User: The target is acyl-protein thioesterase 1 from Fibularhizoctonia psychrophila.

Target sequence: MEAVSKHSATIVFVHGLGDSGFGMKHIAETFQANPALKHIKWVLPHAPGRAVTANRGKAMPAWFDVVEFGSTDKEDETGMLETVSYLNGLIEKEVGAGVPPERVVLGGFSQGGAMTLLTGLTNERRLGGLVVLSGRLPLLNKFKSVTAPHSARMPIFWGHGTSDAMITYQRADESVDFLTKELGFSRSAGAVTGLEFHPYAHMGHSTSPQELTDLAAWLKRVVPDARASCDAIQLDPRTDDWLR

Starting nanobody: QVQLQESGGGLVQAGGSLRLSCAASGGTSSILAMGWFRQAPGKEREFVAASDWNKDKTYYADSVRGRFTISRDNAKNTVYLEMNSLKPEDTAVYYCAASKYLLEDSPGEEEYDFWGQGTQVTVSS

Co-folded model of the target and the binder:
């Protein structure tokens, strides 16, 4: 039986347009400093450089092209699907390293939140949960036809500012309505299942201390410290057991 | 049409503090970034600080890092520049600027679409 690894859960956290995995490091460090969450490994990928049409064609880190800010009818489906393939590869790497799929969380901010939804809800594996910070549901007209069976059983944390000018609160609300009405998600609060939607008054296209506090509580529920759980379980000594 | 109005300038002694405000009006939903520039007499206008909407992303000139803080109140469509530990070389006209685009890592004047009239800051020794 092999030794239990240092971490028992993984979050893959996808940055927004024009940012980087390094730009997300401070959030990961904040959560790793929380004693209840230090069992979570953070994977912070970097988007490739892309010319962004809506931003004068300037190159910046981007998971997909933004043709027009605020538009839902001019989406870069090809770029989105390339990113889905890449993020699925990161998930499979963690699973191959011994993290059960139900202990892998996919999350993201803004553009990364959209990629979280597209990737997580089309993945054949039941992940531990999805984190959407200031995001939106991409490819709305096609989304229902591409979702995986039983995807509605994955918990979702969705945080959104009521003053967000990049992805309006109304668009977030419409995305949540689609998830509940068309994809079978149930709204919840304080549970380990369902869609937990948090509006934040006066927050723009950003995060906030309250949002990160609420996210920390959600992570404790959906991916609790497995070492504590495993240590509490009395195992039969005859077991050739590498499941600790 | 987006219009920017600065306020909060004035005379302060070295080591003191000031808070500049910039209120935006007209078409503010198109603004994706805001920032501050300054121009001392006889010098080119130089970058001071900027905030874009990409999740708490802020930029500072090296000369003000650690002393100045940029922030925004979305409910009031207002951006602020908290200026602490002021020095005589901070004396300038301070201009608010706004962009319809996300900023690059080293934002220049060409990235900004709208400009205020400026507010004078004078730091006496």
């Amino acid at each position: 039986m092999e030794a239990v690894s240092k971490h028992s859960a993984t979050i893959v956290f996808v940055h927004g347009l024009g940012d980087s995995g390094f730009g997300m490091k401070h959030i990961a460090e904040t959560f790793q400093a929380n004693p209840a969450l230090k069992h979570i490994k953070w994977v912070l990928p970097h988007a490739p450089g892309r010319a962004v049409t809506a931003n004068r064609g300037k190159a910046m880190p981007a998971w997909f092209d933004v043709v027009e800010f605020g538009s839902t009818d001019k989406e870069d489906e090809t770029g989105m699907l390339e990113t889905v393939s890449y993020l699925n590869g990161l998930i499979e790497k963690e699973v191959g390293a011994g993290v059960p799929p139900e202990r892998v969380v996919l999350g993201g901010f803004s553009q990364g939140g959209a990629m979280t939804l597209l990737t997580g809800l089309t993945n054949e594996r039941r992940l531990g949960g999805l984190v959407v910070l200031s995001g939106r549901l991409p490819l709305l007209n096609k989304f229902k036809s591409v979702t995986a069976p039983h995807s509605a059983r994955m918990p979702i944390f969705w945080g959104h500012g009521t003053s967000d000018a990049m992805i309006t609160y109304q668009r977030a609300d419409e995305s949540v309505d689609f998830l509940t009405k068309e994809l079978g998600f149930s709204r919840s609060a304080g549970a380990v299942t369902g869609l937990e939607f948090h509006p934040y008054a006066h927050m723009g296209h950003s995060t906030s201390p309250q949002e990160l506090t609420d996210l920390a509580a959600w992570l404790k529920r959906v991916v609790p410290d497995a070492r504590a759980s495993c240590d509490a379980i009395q195992l039969d000594p005859r077991t050739d057991d590498w499941l600790r | 049409q987006v219009q920017l109005q600065e306020s909060g300038g004035g005379l302060v002694q070295a080591g003191g503090s000031l808070r500049l405000s910039c209120a935006a009006s007209g078409g503010t939903s198109s603004i994706l970034a805001m920032g501050w520039f300054r121009q001392a007499p006889g010098k080119e206008r130089e970058f001071v600080a900027a905030s874009d909407w990409n999740k708490d992303k802020t930029y500072y000139a090296d000369s003000v890092r650690g002393r100045f803080t940029i922030s925004r109140d979305n409910a009031k469509n207002t951006v602020y520049l908290e200026m602490n530990s002021l020095k005589p070389e901070d004396t300038a006209v301070y201009y608010c600027a706004a962009s319809k685009y996300l900023l690059e890592d080293s934002p220049g004047e060409e990235e900004y679409d709208f400009w205020g009239q400026g507010t004078q800051v004078t730091v006496s020794s």

All structures and binding changes here are computed predictions, not measurements.

Numbering sequentially along each chain, binder Y101 in CDR3 rests against target N55 and R56, and binder D113 forms a salt bridge with that arginine. With Y101K/D113N, would binding remain the same?

Model: No, it is predicted to decrease, so the starting nanobody remains the baseline. No reliable pose emerges. Adding a positive charge and removing a negative one probably suits target R56 poorly.

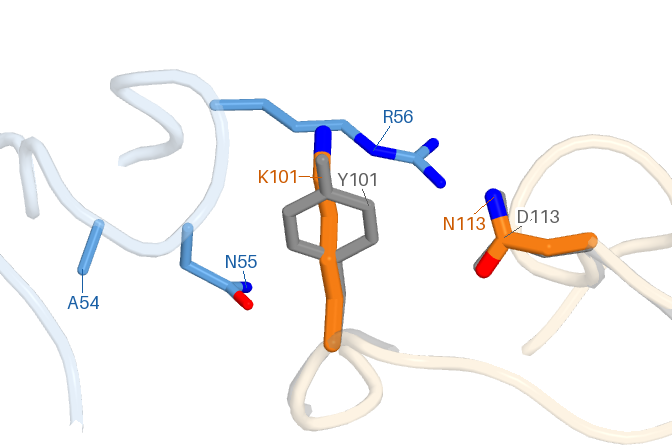
Y101K/D113N overlaid on the earlier pose, with old side chains gray, new ones orange, and target A54, N55 and R56 blue. Each close-up shows one of several predicted models, with close polar atoms joined by dashes; the text counts only contacts that most of the models share.

User: Binder W53 in CDR2 touches target M166. Does W53Y push affinity up or down?

Model: Up, in the prediction, making this candidate the baseline. The tyrosine contacts target A165 as well as M166, so its smaller ring may fit better. Binder E110 loses its backbone hydrogen bond to target R56.

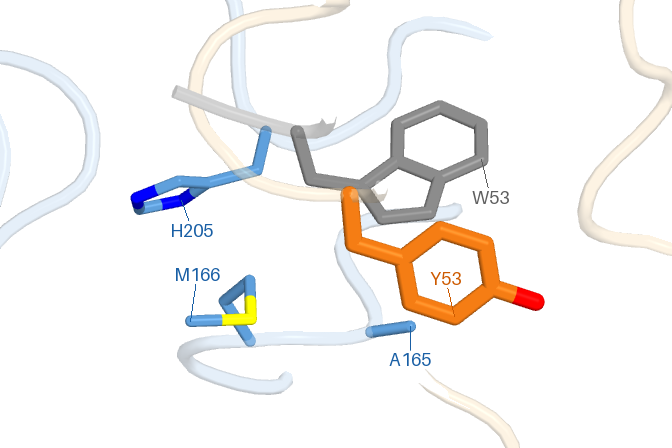
W53Y with target A165, M166 and H205.

User: In CDR3, binder L102 touches target F69 and hydrogen-bonds through its backbone to target N55, while binder E111 has no steady partner. Would L102E/E111S strengthen the grip?

Model: No, the predicted grip weakens greatly, and the pose is uncertain. A charge beside target F69 is plausibly costly, though neither replacement is isolated.

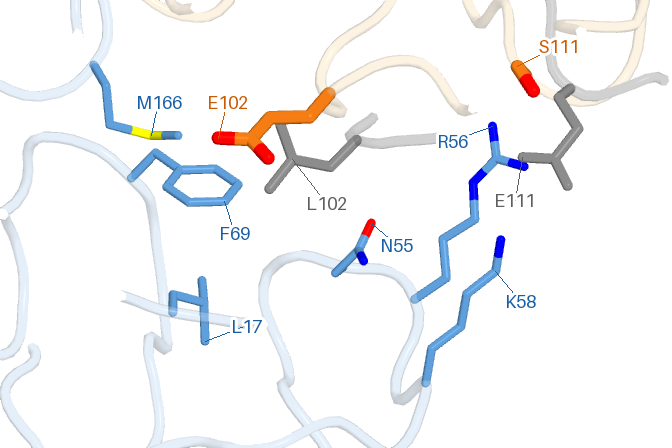
L102E/E111S with target N55, R56, K58 and F69.

User: In CDR2, binder N54 hydrogen-bonds to the backbone of target L17, and binder D56 grazes target H205 and S206. Is binding diminished with N54D/D56S?

Model: Yes, predicted binding drops sharply, with no dependable pose. One possible cause is that aspartate cannot donate a hydrogen bond as asparagine does.

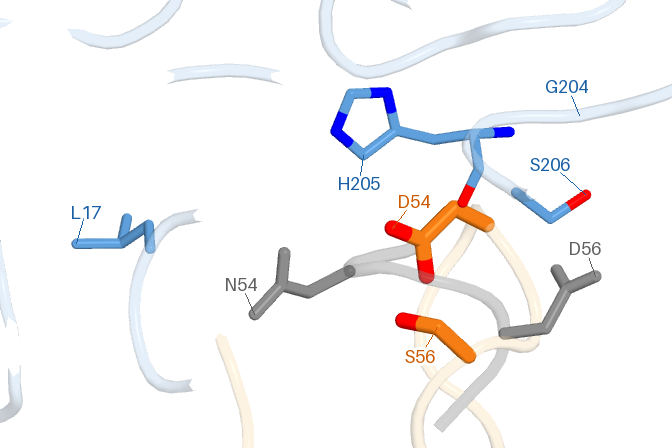
N54D/D56S overlaid on the earlier pose, with target L17, H205 and S206.

User: If we swap in N54F alone, replacing that same partner of target L17, does the binder hold on differently?

Model: Yes, it is predicted to lose hold and cannot be placed confidently. The ring gives up the hydrogen bond, apparently without enough compensation in this baseline.

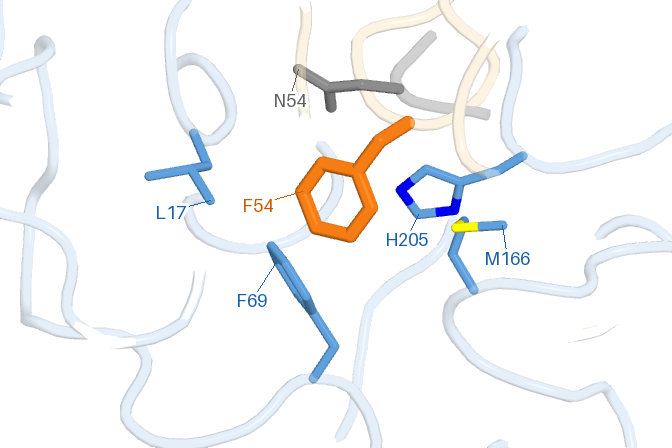
N54F with target L17, F69, M166 and H205.

User: Binder L32 in CDR1 meets target F69, and binder Y101 lies against target N55 and R56. Would binding stay the same with L32V/Y101L?

Model: No, computed binding falls steeply. The pose is unresolved, but shrinking both side chains may leave gaps at both patches.

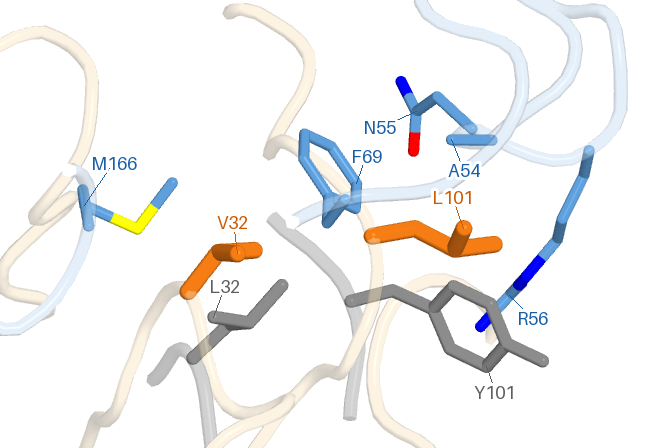
L32V/Y101L with target N55, R56 and F69.

User: Binder N54 bonds to target L17, and binder E104 in CDR3 packs and forms a salt bridge with target K58. Which way does N54F/E104F move affinity?

Model: Far down, by prediction, with no trustworthy pose. It fares worse than N54F alone, suggesting that the charge pairing with target K58 matters.

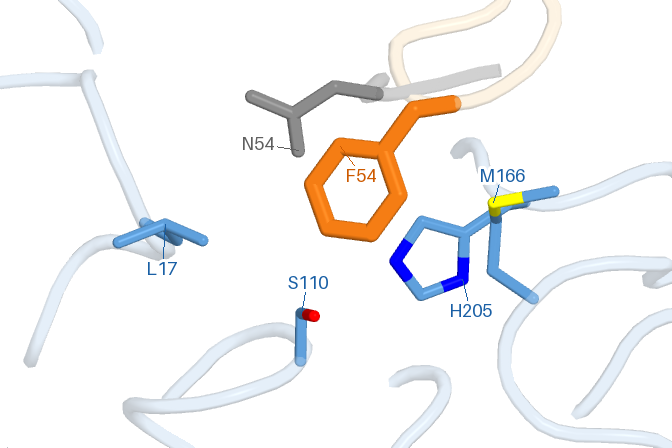
N54F from this candidate, with target L17, S110, M166 and H205.

User: Would L32I/N54F, changing the binder's contact with target F69 and its hydrogen bond to target L17, tighten the grip?

Model: Yes, modelled binding strengthens, and this becomes the baseline. The pose shifts: both new side chains touch target F69 and M166, and binder F54 also meets target L17. Binder framework residues R72 and N74 gain hydrogen bonds to the backbone of target S163, and binder D56 reaches target G204. Packing is lost between binder K55 and target F109, and between binder E104 and target K58.

Since N54F alone hurts, isoleucine seems to let the ring settle into this hydrophobic patch. What L32I would do alone is unknown.

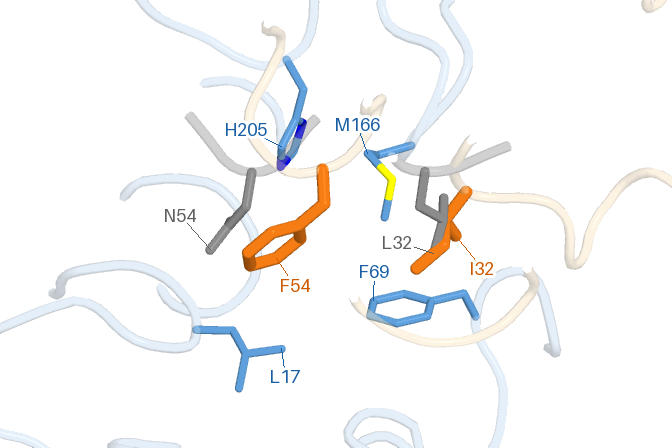
L32I/N54F with target L17, F69, M166 and H205.

User: Binder F54 now occupies that patch, while binder L102 contacts target N55, M60 and F69 and shares a backbone hydrogen bond with target A54. Does F54P/L102Q diminish binding?

Model: Yes, severely in the prediction, leaving no credible pose. Both replacements probably sacrifice hydrophobic contact, and proline may also distort CDR2.

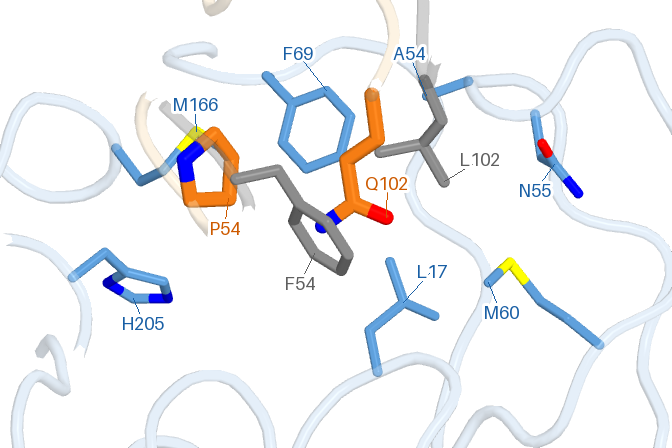
F54P/L102Q overlaid on the earlier pose, with target L17, M60, F69 and M166.

User: Binder Y101 touches target A54 and R56, and binder L102 has those same partners. Does Y101F/L102M change the hold?

Model: Yes, the expected hold is much weaker. The phenylalanine adds contact with target N55, and the methionine keeps leucine's packing partners while its backbone bond moves to that asparagine. Binder D56 loses target G204, and binder R72 loses its bond to target S163. These distant losses may matter, as the local contacts explain little.

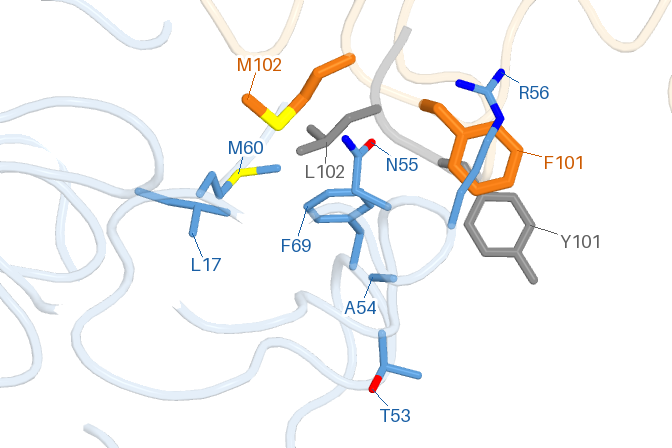
Y101F/L102M with target A54, N55, R56, M60 and F69.

User: Binder Y101 leans on target A54 and R56, and the backbone of binder E111 bonds to that arginine. Would Y101W/E111D leave binding unchanged?

Model: No, it is predicted to decrease. The tryptophan adds target N55 and the aspartate keeps the backbone bond, but binder R72 again loses target S163. Perhaps the pair nudges the framework away.

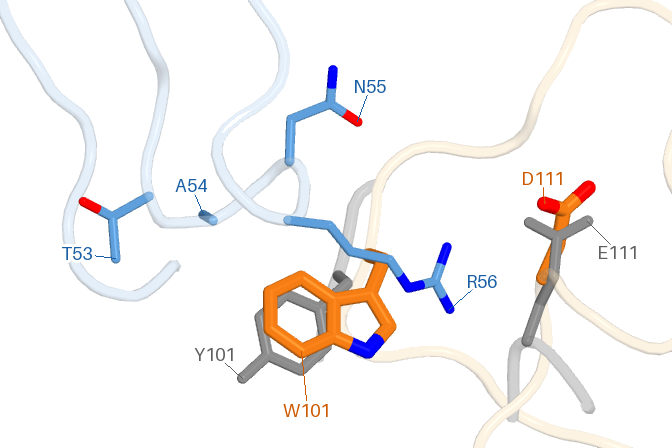
Y101W/E111D with target A54, N55 and R56.

User: Binder S30 in CDR1 sits against target E68. Does S30L raise or lower affinity?

Model: It raises predicted affinity and joins the baseline. Leucine reaches target F69 and M166, likely extending the hydrophobic cluster. That apparently outweighs binder Y53 losing target M166 and binder N74 losing target A165.

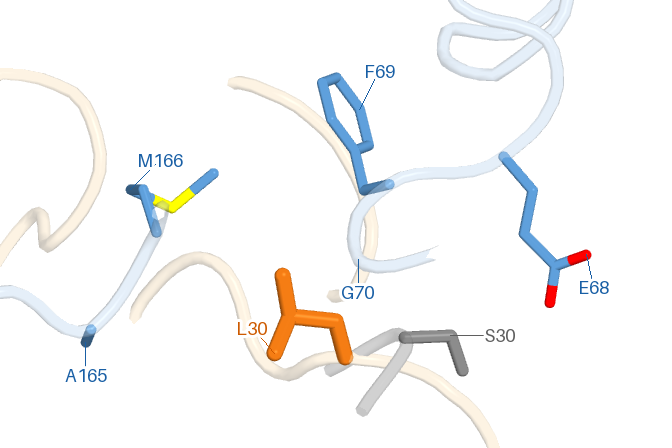
S30L with target E68, F69 and M166.

User: Binder Y53 rests on target A165, and binder K100 in CDR3 only brushes target A54 and F69. Would Y53V/K100W strengthen the grip?

Model: No, the computed grip is far weaker, with no clear pose. Valine may be too short or tryptophan too bulky, but their effects cannot be separated.

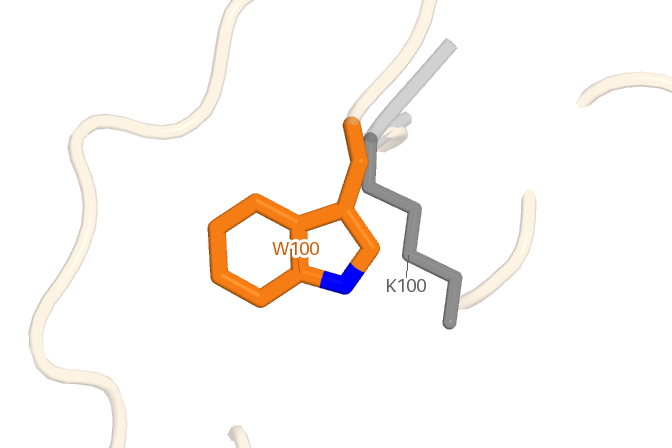
K100W overlaid on the earlier pose.

User: Is binding diminished by Y53R, which changes only that partner of target A165?

Model: Yes, the predicted loss is large, and placement is unreliable. A flexible, charged side chain probably suits this nonpolar spot less than a ring does.

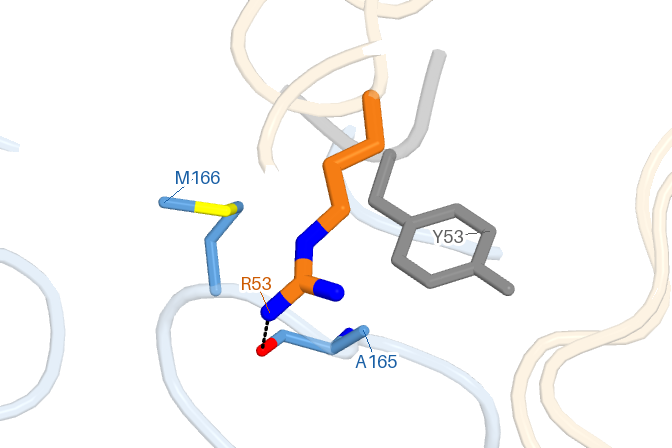
Y53R with target A165 and M166.

User: Binder L30 nestles against target F69 and M166. If we swap in L30I, does it hold differently?

Model: Yes, it loses much of its modelled hold. Isoleucine touches target E68 instead, as serine did. Binder Y53 and N74 regain their earlier contacts, binder Y101 loses target N55, and the backbone bond of binder L102 moves from target N55 to A54. Branching nearer the backbone may keep isoleucine out of the hydrophobic patch.

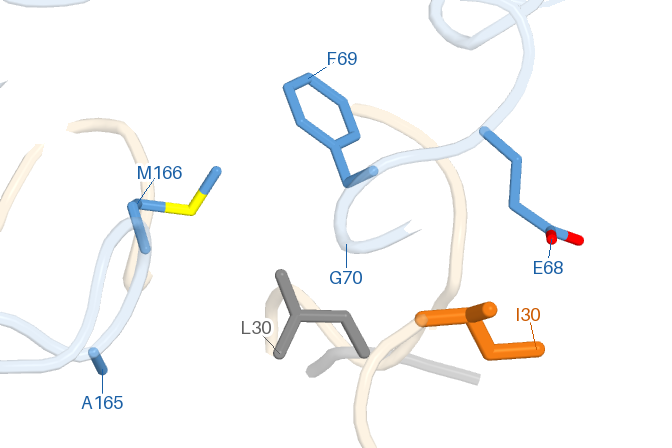
L30I with target E68, F69 and M166.

User: Binder S99 and S106 in CDR3 make no lasting target contact. Does S99T/S106A push affinity up or down?

Model: Up, according to the prediction, so both enter the baseline. Neither new residue steadily touches the target, although binder N74 regains target A165. The contacts do not clearly explain the gain, which might reflect a change in loop shape.

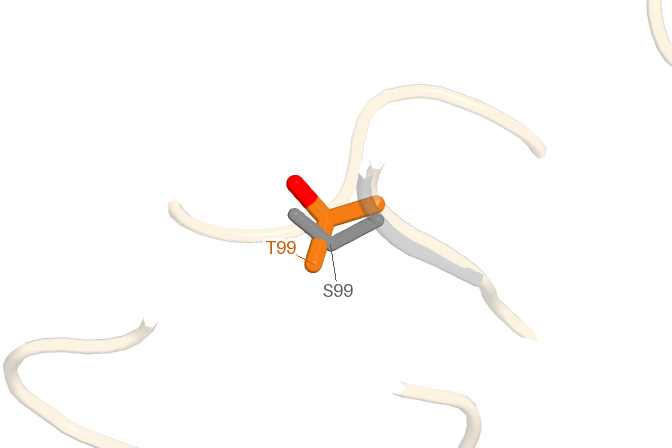
Close-up of S99T.

User: Which design is best overall, and what does this target want from a binder?

Model: The best carries S30L/L32I/W53Y/N54F/S99T/S106A. It has a confidently modelled interface and is predicted to bind far better than the start.

Final sequence: QVQLQESGGGLVQAGGSLRLSCAASGGTSLIIAMGWFRQAPGKEREFVAASDYFKDKTYYADSVRGRFTISRDNAKNTVYLEMNSLKPEDTAVYYCAATKYLLEDAPGEEEYDFWGQGTQVTVSS

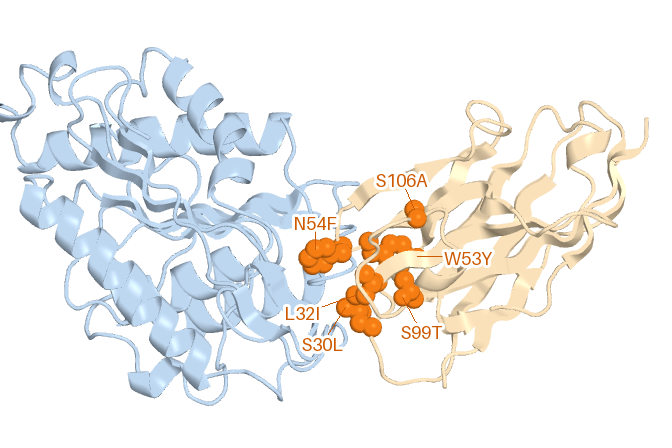
The final complex, with the target pale blue, the binder pale orange and the changed side chains as orange spheres.

The predictions favor a hydrophobic cluster of binder L30, I32, F54 and L102 over target L17, M60, F69 and M166. They also favor tyrosine at binder position 53, against target A165, and at 101, against target A54, N55 and R56.

Polar contacts surround that cluster. Acidic binder E104 and D113 pair with target K58 and R56 respectively, binder D56 hydrogen-bonds to target S206, and binder R72 and N74 bond to the backbone of target S163.

The predictions disfavor candidates that put charged or polar side chains at binder position 102, put arginine at 53, or remove the salt-bridging acids. Shape and context count too: position 30 prefers leucine to isoleucine, and phenylalanine at 54 is favored only alongside isoleucine at 32.